Antibody Fv variants against Rhizobium johnstonii UPF0235 protein RL4503

This site on RL4503 mixes charged and nonpolar chemistry at close quarters. Its strands carry hydrophobic side chains alongside serines and arginines, while an adjoining loop puts a phenylalanine directly beside two aspartates. A binder has to cover the nonpolar surface while accommodating charges of both signs.

Target sequence: MSSPWSLFDDHLRLAVRLTPNGGRDALDGIEADGEGEAFLKARVTAVPEKGKANKALMLLIAKSLRIPKSSVSLVSGETARKKILRIDGDPEDLVKKLEIFLG

Starting Fv: VH: EVQLVQSGAEVKKPGESLKISCKGSGYTPRIALIGWVRQMPGKGLEWMGIIFMESGDTRYSPSFQGQVTISADKSITTAYLQWSSLKASDTAMYYCARILDSFGVLIFDLWGQGTLVTVSS VL: DIVMTQTPLSSPVTLGQPASISCRSSQSLLNRYGLQSLSWLQQRPGQPPRLLIYEAKFRHSGVPDRFSGSGAGTDFTLKISRVEAEDVGVYYCMQSYDGTPTFGGGTKVEIK

Predicted complex (target, then binder):
């Protein structure tokens, strides 16, 4: 299973599968889709309306990684459950924080 | 600082072999692939092939498959482009580039200075 | 094999005026992640290529904000809002859909 991230010099990209209206805000580990591509699974309590779930996701990621919320932005998937996020910062440090979800 | 430094210019005769190099520095090996790009005099850019530095796996453009060999020595973060028998038509500028794989999008984000290869009798 | 067609072939521009370069692909460059598999490169005279824009619209680090990219699917545009003397060179679009890059034929930008 591949990693759900891609590394740049000053940020990384993170693939996320978001489930809105999901009981609680949580990061549920890494899972492959039917094509074998890895995603970090996330749940938010926010409804899937007009960017509310996306905003909740980005706050959840920032909180979980202990980074500023301004470091997290949406790259693709505004209206889709599968999304790509950008996370600014040192990519090696960010990978260390994300590796806990690999198991 | 992140950079790619290529070996110096070469003047060769047809039939000779050649191996040119592209040394990377300032980045972790797991971030990047290295690609080779040809630019014939006065012409555009042509992708030749890609090597994943960690595994040594290669992918060649169909136009260059069997014409060149791409290899790497990851212990010194160096990729190579090699001909067993040069032709006059191999006269060109050869660039290496670092490639970042962003979920299948290949981003050629850092380029070497180029190696001019001149093949003439 | 994805064919990339650039227009114009040559773009003479007065200093301080905008330039616009078009790139069309033979098939959509939108991938399954919602990313456009399209980059723009600049090659100044006597220099190696330099990345300007990746994924159709994102400026690479250190690229001045007078460069912008737009478009989706099969039609893409690079704009230079105010051309400066240092912008002289050849501009290439490049696709990487399915991991097999091909380049457009290039557009030469020059000061008239």
């Amino acid at each position: 299973m591949s990693s759900p991230w891609s590394l740049f010099d000053d940020h990384l990209r993170l693939a996320v599968r978001l489930t809105p209206n999901g009981g609680r805000d949580a990061l549920d580990g890494i899972e492959a889709d039917g094509e074998g591509e890895a995603f970090l699974k996330a749940r938010v309590t926010a409804v899937p309306e007009k960017g509310k779930a996306n905003k909740a996701l980005m706050l959840l990621i920032a909180k979980s990684l202990r980074i500023p919320k301004s470091s997290v932005s949406l790259v693709s998937g505004e209206t889709a459950r599968k999304k790509i996020l950008r996370i600014d910062g040192d990519p090696e440090d960010l990978v260390k924080k994300l590796e806990i979800f690999l198991g | 600082e992140v950079q790619l430094v290529q070996s110096g210019a070469e003047v060769k005769k047809p039939g000779e072999s050649l191996k040119i190099s592209c040394k990377g520095s300032g980045y972790t090996p797991r971030i990047a692939l290295i690609g080779w790009v040809r630019q014939m005099p006065g012409k555009g850019l042509e992708w030749m092939g890609i090597i994943f530095m960690e595994s040594g796996d290669t992918r060649y453009s169909p136009s260059f498959q069997g014409q060149v060999t791409i290899s790497a020595d990851k212990s010194i973060t160096t990729a190579y482009l090699q001909w067993s028998s040069l032709k006059a038509s191999d006269t060109a500028m050869y660039y290496c580039a670092r490639i970042l794989d962003s979920f299948g999008v290949l981003i050629f984000d850092l380029w070497g200075q180029g190696t001019l290869v001149t093949v003439s009798s | 094999d994805i064919v990339m067609t650039q227009t114009p072939l040559s773009s003479p521009v007065t200093l301080g005026q905008p330039a616009s370069i078009s790139c069309r692909s033979s098939q959509s460059l939108l991938n399954r992640y919602g990313l456009q598999s399209l980059s723009w490169l600049q090659q100044r005279p006597g220099q190696p290529p330099r990345l300007l824009i990746y994924e159709a619209k994102f400026r690479h680090s250190g690229v001045p904000d007078r460069f912008s990219g737009s478009g989706a699917g099969t039609d893409f545009t690079l704009k230079i809002s105010r051309v400066e003397a240092e912008d002289v060179g050849v501009y290439y679009c490049m696709q990487s859909y399915d991991g097999t890059p091909t380049f457009g034929g290039g557009t030469k930008v020059e000061i008239k």

All structures and outcomes are computed rather than measured, with each binding change reflecting how a predictive model rates that variant's interface. Numbering runs sequentially along each chain. Binder residues are marked VH or VL, and unmarked residues belong to the target.

In the starting design, the first incumbent, CDR-H3 sets VH Phe103 against the target's strands and gathers VH Leu100, VH Ser102 and VH Ile107 around Phe8. Salt bridges join VH Arg98 to Asp9, VH Arg30 to Glu92, VL Arg32 to Asp33 and VL Glu55 to Arg13.

Trial 1. VL Gln36Glu leaves predicted binding about the same. Neither the amide nor the acid at this CDR-L1 position keeps a consistent contact with the target, so the added charge has no evident partner. Nearby, VL Arg32 stops resting against Glu35 at no apparent cost. The starting design stays.

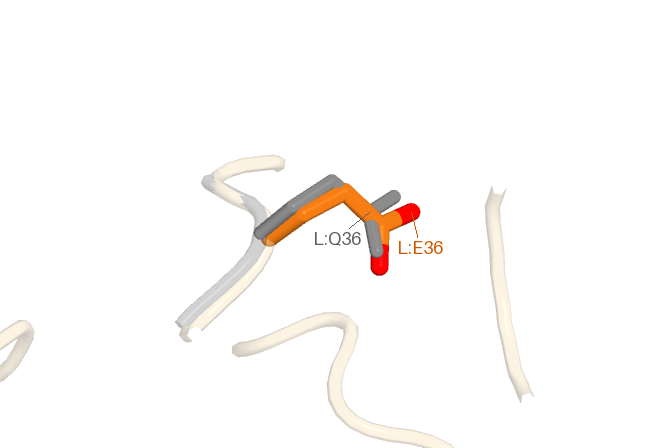
VL Gln36Glu, with the old side chain in gray and the new in orange; target residues, blue in the close-ups, are too distant to appear here. Each close-up shows one of several predicted models, with close polar atoms joined by dashes; the description keeps to bonds found in a majority of the models.

Trial 2. VH Thr28Asn/Ser102Asn is predicted to weaken binding greatly. In CDR-H1, VH Asn28 forms a hydrogen bond to Glu92, which the threonine only grazes. In CDR-H3, VH Asn102 stays against Phe8 but hydrogen-bonds to Ser6 instead of Arg13, and neighboring VH Phe103 loses contact with Leu14. The larger side chain may disturb the seating of this loop, although the paired edits leave the cause open. Neither is kept.

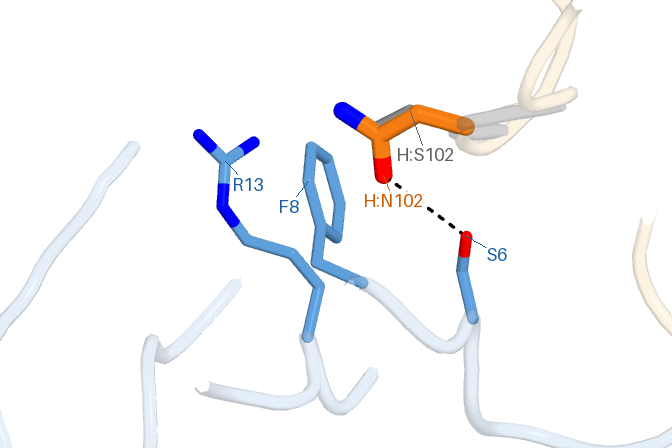
VH Ser102Asn beside target Ser6, Phe8 and Arg13.

Trial 3. With VH Leu100Ile, the modelled interaction gets stronger. Both isomers lie against Phe8 from CDR-H3, so the contacts do not explain the gain. Isoleucine branches closer to the backbone, which may steady the loop or fit the aromatic ring more closely. This variant becomes the incumbent.

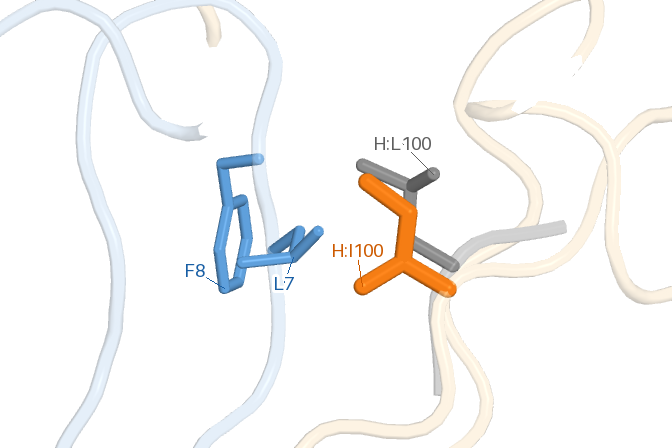
VH Leu100Ile with target Leu7 and Phe8.

Trial 4. VL Tyr33Asn/Glu55Asp is computed to be favorable. In CDR-L1, VL Asn33 gives up the tyrosine's hydrogen bond to Glu37 and its packing against Glu37, Phe39 and Ile84, but keeps a backbone hydrogen bond to Ser76 and adds a hydrogen bond to Lys82. In CDR-L2, VL Asp55 holds the Arg13 salt bridge with a shorter side chain. Around them, VL Leu35 meets Ile84, framework VL Tyr54 meets Arg13, and VH Ser102 replaces the VH Asp101 backbone as hydrogen-bond partner to Ser6. This trial alone cannot divide the credit, and both edits enter the incumbent.

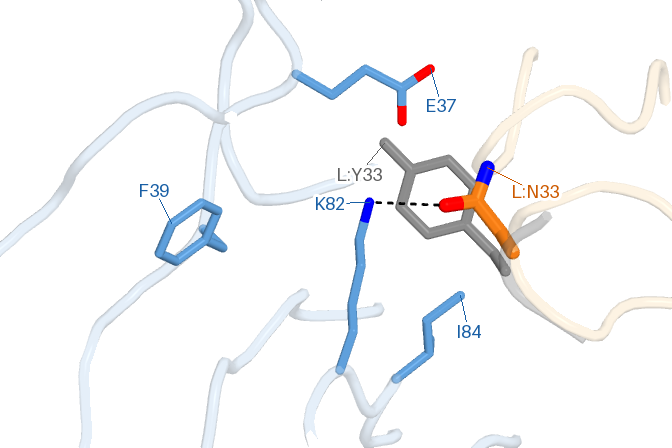
VL Tyr33Asn among target Glu37, Phe39, Lys82 and Ile84.

Trial 5. VH Ser102Thr is computed to be roughly neutral. Threonine retains the Ser6 hydrogen bond and the Phe8 contact but loses the bond to Arg13. VH Arg30 also releases Asp9 and Glu92, and VH Phe103 leaves Pro4. Losing the Arg13 hydrogen bond is therefore unlikely, by itself, to explain the large drop in trial 2. The incumbent keeps serine.

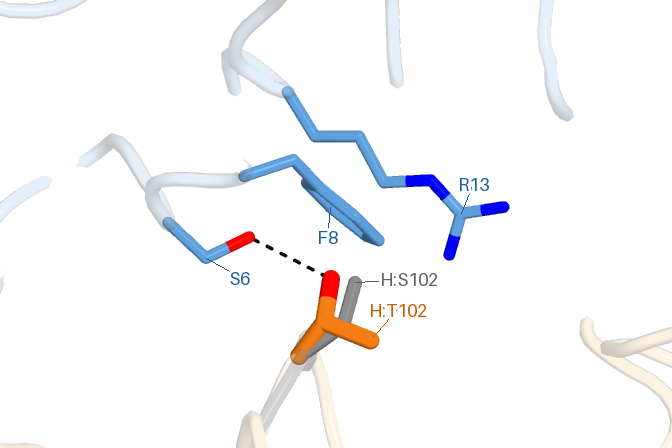
VH Ser102Thr next to target Ser6, Phe8 and Arg13.

Trial 6. VL Asn33Tyr makes no appreciable difference to the modelled interaction. The restored tyrosine regains Glu37 and Ile84 in place of the Lys82 hydrogen bond, while VL Leu35 loses Ile84 and VL Arg32 loses its packing against Glu35 and Glu37. These exchanges appear to balance, which points to VL Glu55Asp as the likelier source of the gain in trial 4. The incumbent is unchanged.

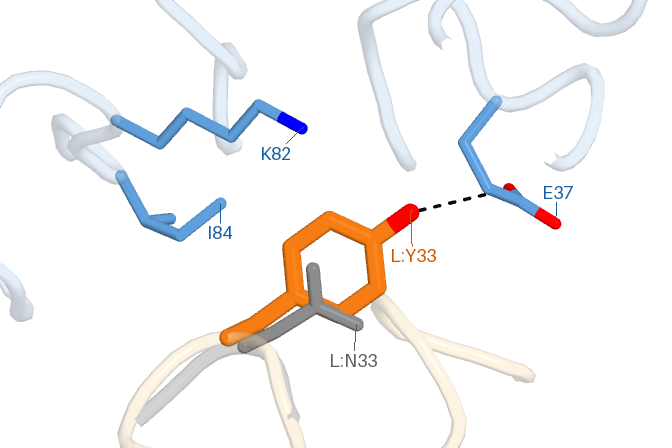
VL Asn33Tyr with target Glu37, Lys82 and Ile84.

Trial 7. VL Arg32Lys/Asn33His is predicted to strengthen binding slightly. VL Lys32 preserves the salt bridge that the incumbent's arginine makes with Glu37, without the packing against Glu35 and Glu37. VL His33 keeps the backbone bond to Ser76 and trades the Lys82 hydrogen bond for contact with Ile84. A compact ring may suit that nonpolar side chain, but the small gain cannot be assigned to either edit. Both are carried forward.

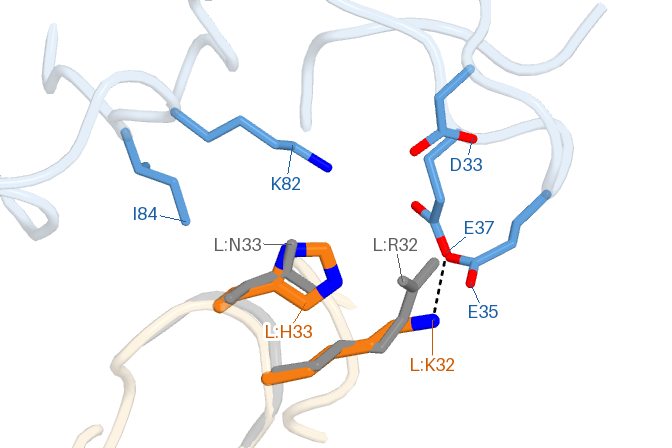
VL Arg32Lys/Asn33His near target Asp33, Glu35, Glu37, Lys82 and Ile84.

Trial 8. Predicted binding holds about level with VH Arg30His. The incumbent's CDR-H1 arginine forms salt bridges with Asp9 and Glu92, whereas the shorter, mostly neutral histidine settles against Leu7. VH Tyr27 also loses Glu92, and VH Glu1 comes near the like-charged Asp9. As in trial 5, these salt bridges seem dispensable, perhaps because water competes well for the charges. The edit is not adopted.

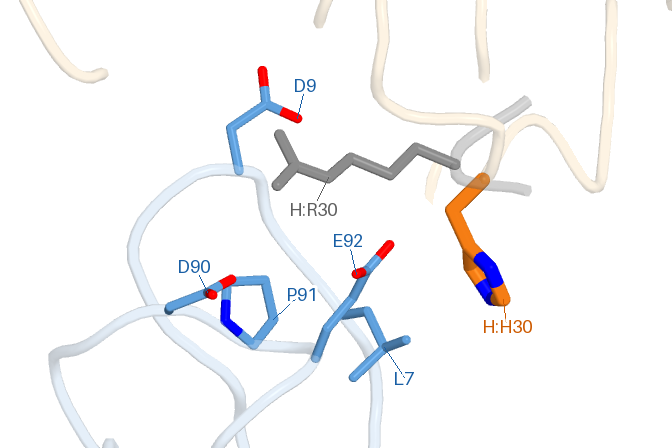
VH Arg30His with target Leu7, Asp9, Asp90, Pro91 and Glu92.

Trial 9. VH Asp101Gln/VL Phe58Asp leaves the modelled interaction essentially unchanged. VH Gln101, like the aspartate before it, only brushes Ser6. In CDR-L2, VL Asp58 exchanges the phenylalanine's contact with Val75 for a salt bridge to Arg13, while VH Phe103 loses Trp5. Offering another acid to an arginine that is already paired may do no more than offset the lost packing. The incumbent stands.

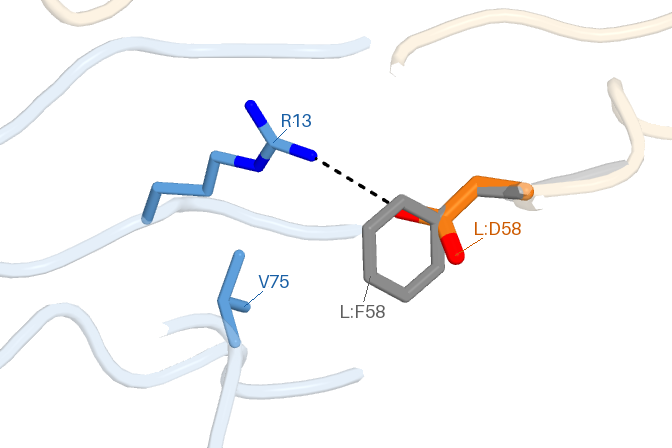
VL Phe58Asp alongside target Arg13 and Val75.

Trial 10. VH Arg98Tyr/VL His33Asn is computed to be unfavorable. At the base of CDR-H3, tyrosine forfeits the Asp9 salt bridge and finds no lasting contact. VH Arg30 shifts from its acidic partners to Leu7. A new hydrogen bond from VL Ser61 to Asp9, and the separation of VH Asp109 from that same acid, evidently do not compensate. VL Asn33 retains Ser76 and Ile84 and regains Lys82, making the VH edit the more plausible cause. Both edits are set aside.

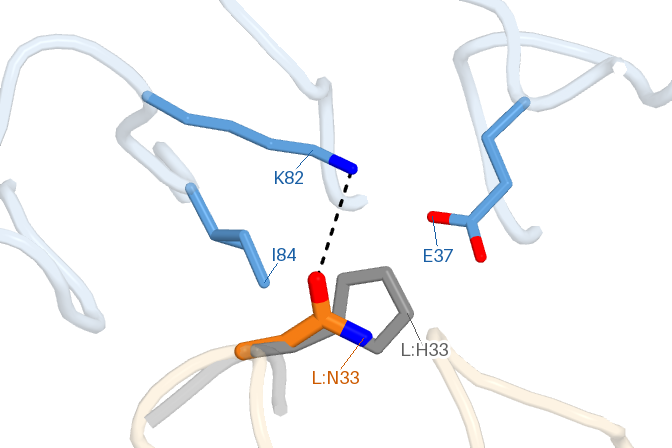
VL His33Asn beside target Glu37, Lys82 and Ile84.

Trial 11. VH Tyr27Asn has little effect on predicted binding. The CDR-H1 tyrosine leans on Glu92 in a target helix, which the smaller asparagine scarcely reaches. VH Arg30 gains packing against Pro91 and Glu92 and a hydrogen bond to the Phe8 backbone, possibly making up for the missing ring. Tyrosine remains in the incumbent.

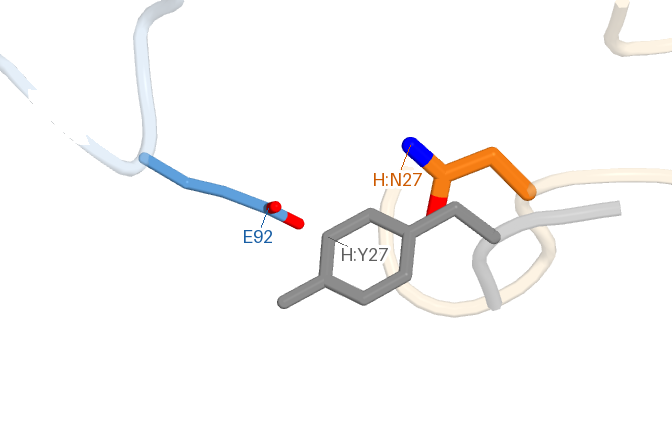
VH Tyr27Asn and target Glu92.

Trial 12. The modelled interaction gets weaker with VH Tyr27Arg/Arg98His. Neither new side chain engages the target consistently, so the tyrosine's packing against Glu92 and the VH Arg98 salt bridge to Asp9 disappear. As in trial 10, VH Arg30 loses its salt bridges, VL Ser61 bonds to Asp9, and VH Asp109 is no longer close to that acid. Since trial 11 tolerates removal of the tyrosine, suspicion falls on VH Arg98His, although the new arginine could carry its own cost. The pair is dropped.

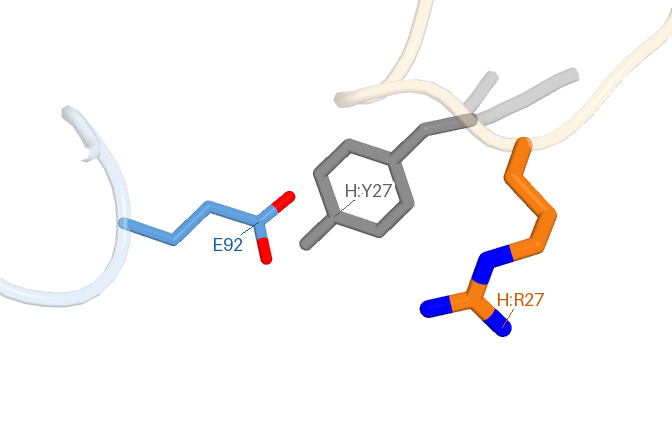
VH Tyr27Arg and target Glu92.

Trial 13. VH Glu54Gln/VL His33Tyr is computed to be about neutral. The VH position, in CDR-H2, has no stable target contact with either residue. VL Tyr33 keeps Ser76 and Ile84 and adds packing and a hydrogen bond with Glu37, but VL Lys32 loses Glu37 and VL Leu35 loses Ile84. As in trial 6, the large ring seems to gain contacts at its neighbors' expense. The incumbent is retained.

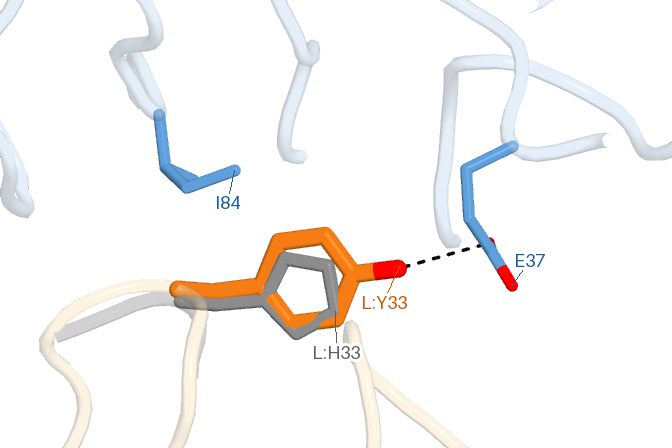
VL His33Tyr with target Glu37 and Ile84.

Trial 14. VL Asp55Glu is predicted to weaken binding. Either acid forms the Arg13 salt bridge, so the difference appears to lie in length. With glutamate, Ser6 switches from VH Ser102 back to the VH Asp101 backbone and touches VH Phe103. The extra methylene may alter how Arg13 and the adjacent CDR-H3 sit together. This single reversal supports crediting aspartate in trial 4, and the incumbent keeps it.

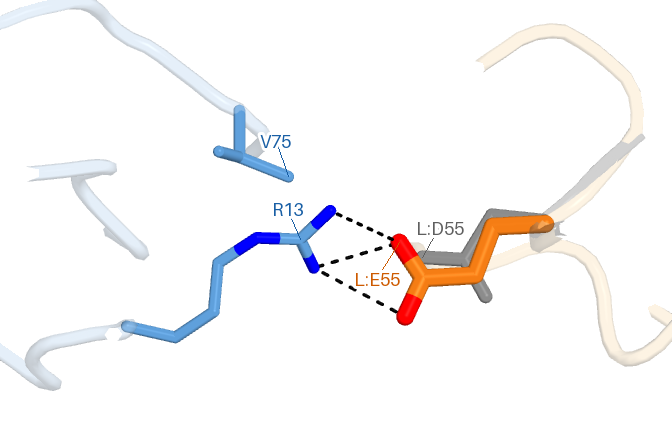
VL Asp55Glu next to target Arg13 and Val75.

Trial 15. With VH Arg98Lys/Phe103Met, the modelled interaction gets much weaker. VH Lys98 keeps the positive charge yet fails to hold Asp9, and VH Arg30 loses its bridge to that residue too. VH Met103 still touches Arg13, Leu14, Ala15 and Ile84 but no longer covers Pro4 and Trp5. Ser6 again passes from VH Ser102 to the VH Asp101 backbone. Arginine's reach and phenylalanine's broad, rigid face may both matter, but their shares cannot be separated. Neither edit is taken.

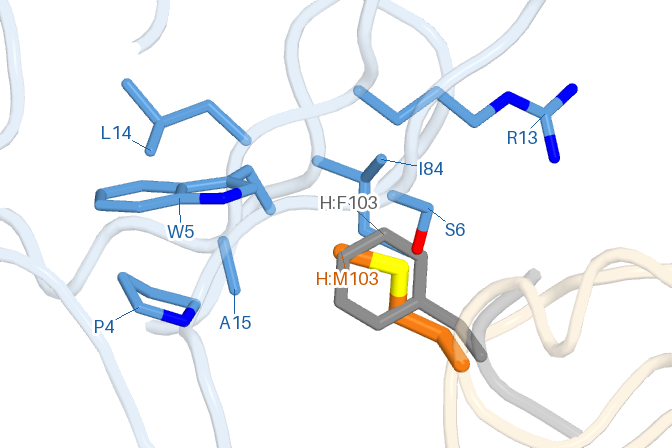
VH Phe103Met among target Pro4, Trp5, Ser6, Arg13, Leu14, Ala15 and Ile84.

The best design overall is the incumbent from trial 7, which is predicted to bind far more strongly than the start. It differs from the start by VH Leu100Ile and VL Arg32Lys/Tyr33His/Glu55Asp.

Final Fv: VH: EVQLVQSGAEVKKPGESLKISCKGSGYTPRIALIGWVRQMPGKGLEWMGIIFMESGDTRYSPSFQGQVTISADKSITTAYLQWSSLKASDTAMYYCARIIDSFGVLIFDLWGQGTLVTVSS VL: DIVMTQTPLSSPVTLGQPASISCRSSQSLLNKHGLQSLSWLQQRPGQPPRLLIYDAKFRHSGVPDRFSGSGAGTDFTLKISRVEAEDVGVYYCMQSYDGTPTFGGGTKVEIK

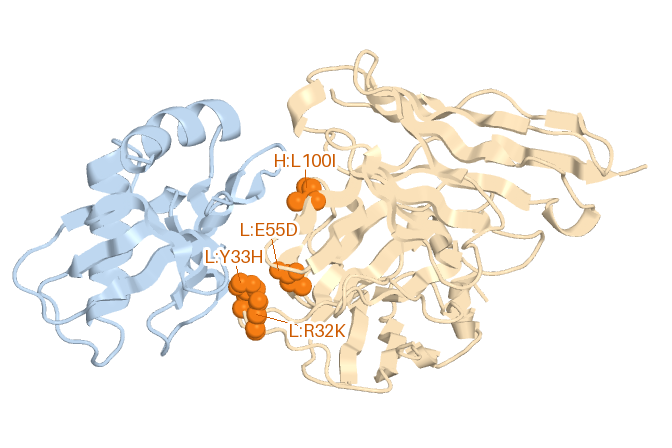
The final complex, with the target in pale blue, the binder in pale orange and the side chains that differ from the start as orange spheres.

Against this target, the predictions favor an interface centered on Phe8, Asp9 and Arg13. The clearest preferences, each isolated by a single edit, are isoleucine over leucine at VH 100 against Phe8 and aspartate over glutamate at VL 55 against Arg13. Side-chain shape and length thus matter even when the contact partner stays the same. On the less direct evidence of paired edits, the predictions also favor arginine at VH 98 for Asp9, an aromatic ring at VH 103 across the strands, and a small hydroxyl side chain at VH 102, where serine and threonine fare alike.

The surrounding positions are more permissive. Lysine at VL 32 with histidine at VL 33 has a slight computed edge near Glu37 and Ile84, while the CDR-H1 contacts with Glu92 can be exchanged for others. The predictions give no reward for tyrosine at VL 33 or for another acid aimed at Arg13. They argue against lengthening VL Asp55 and, more tentatively, against asparagine at VH 102, methionine at VH 103, or replacing VH Arg98, even with lysine.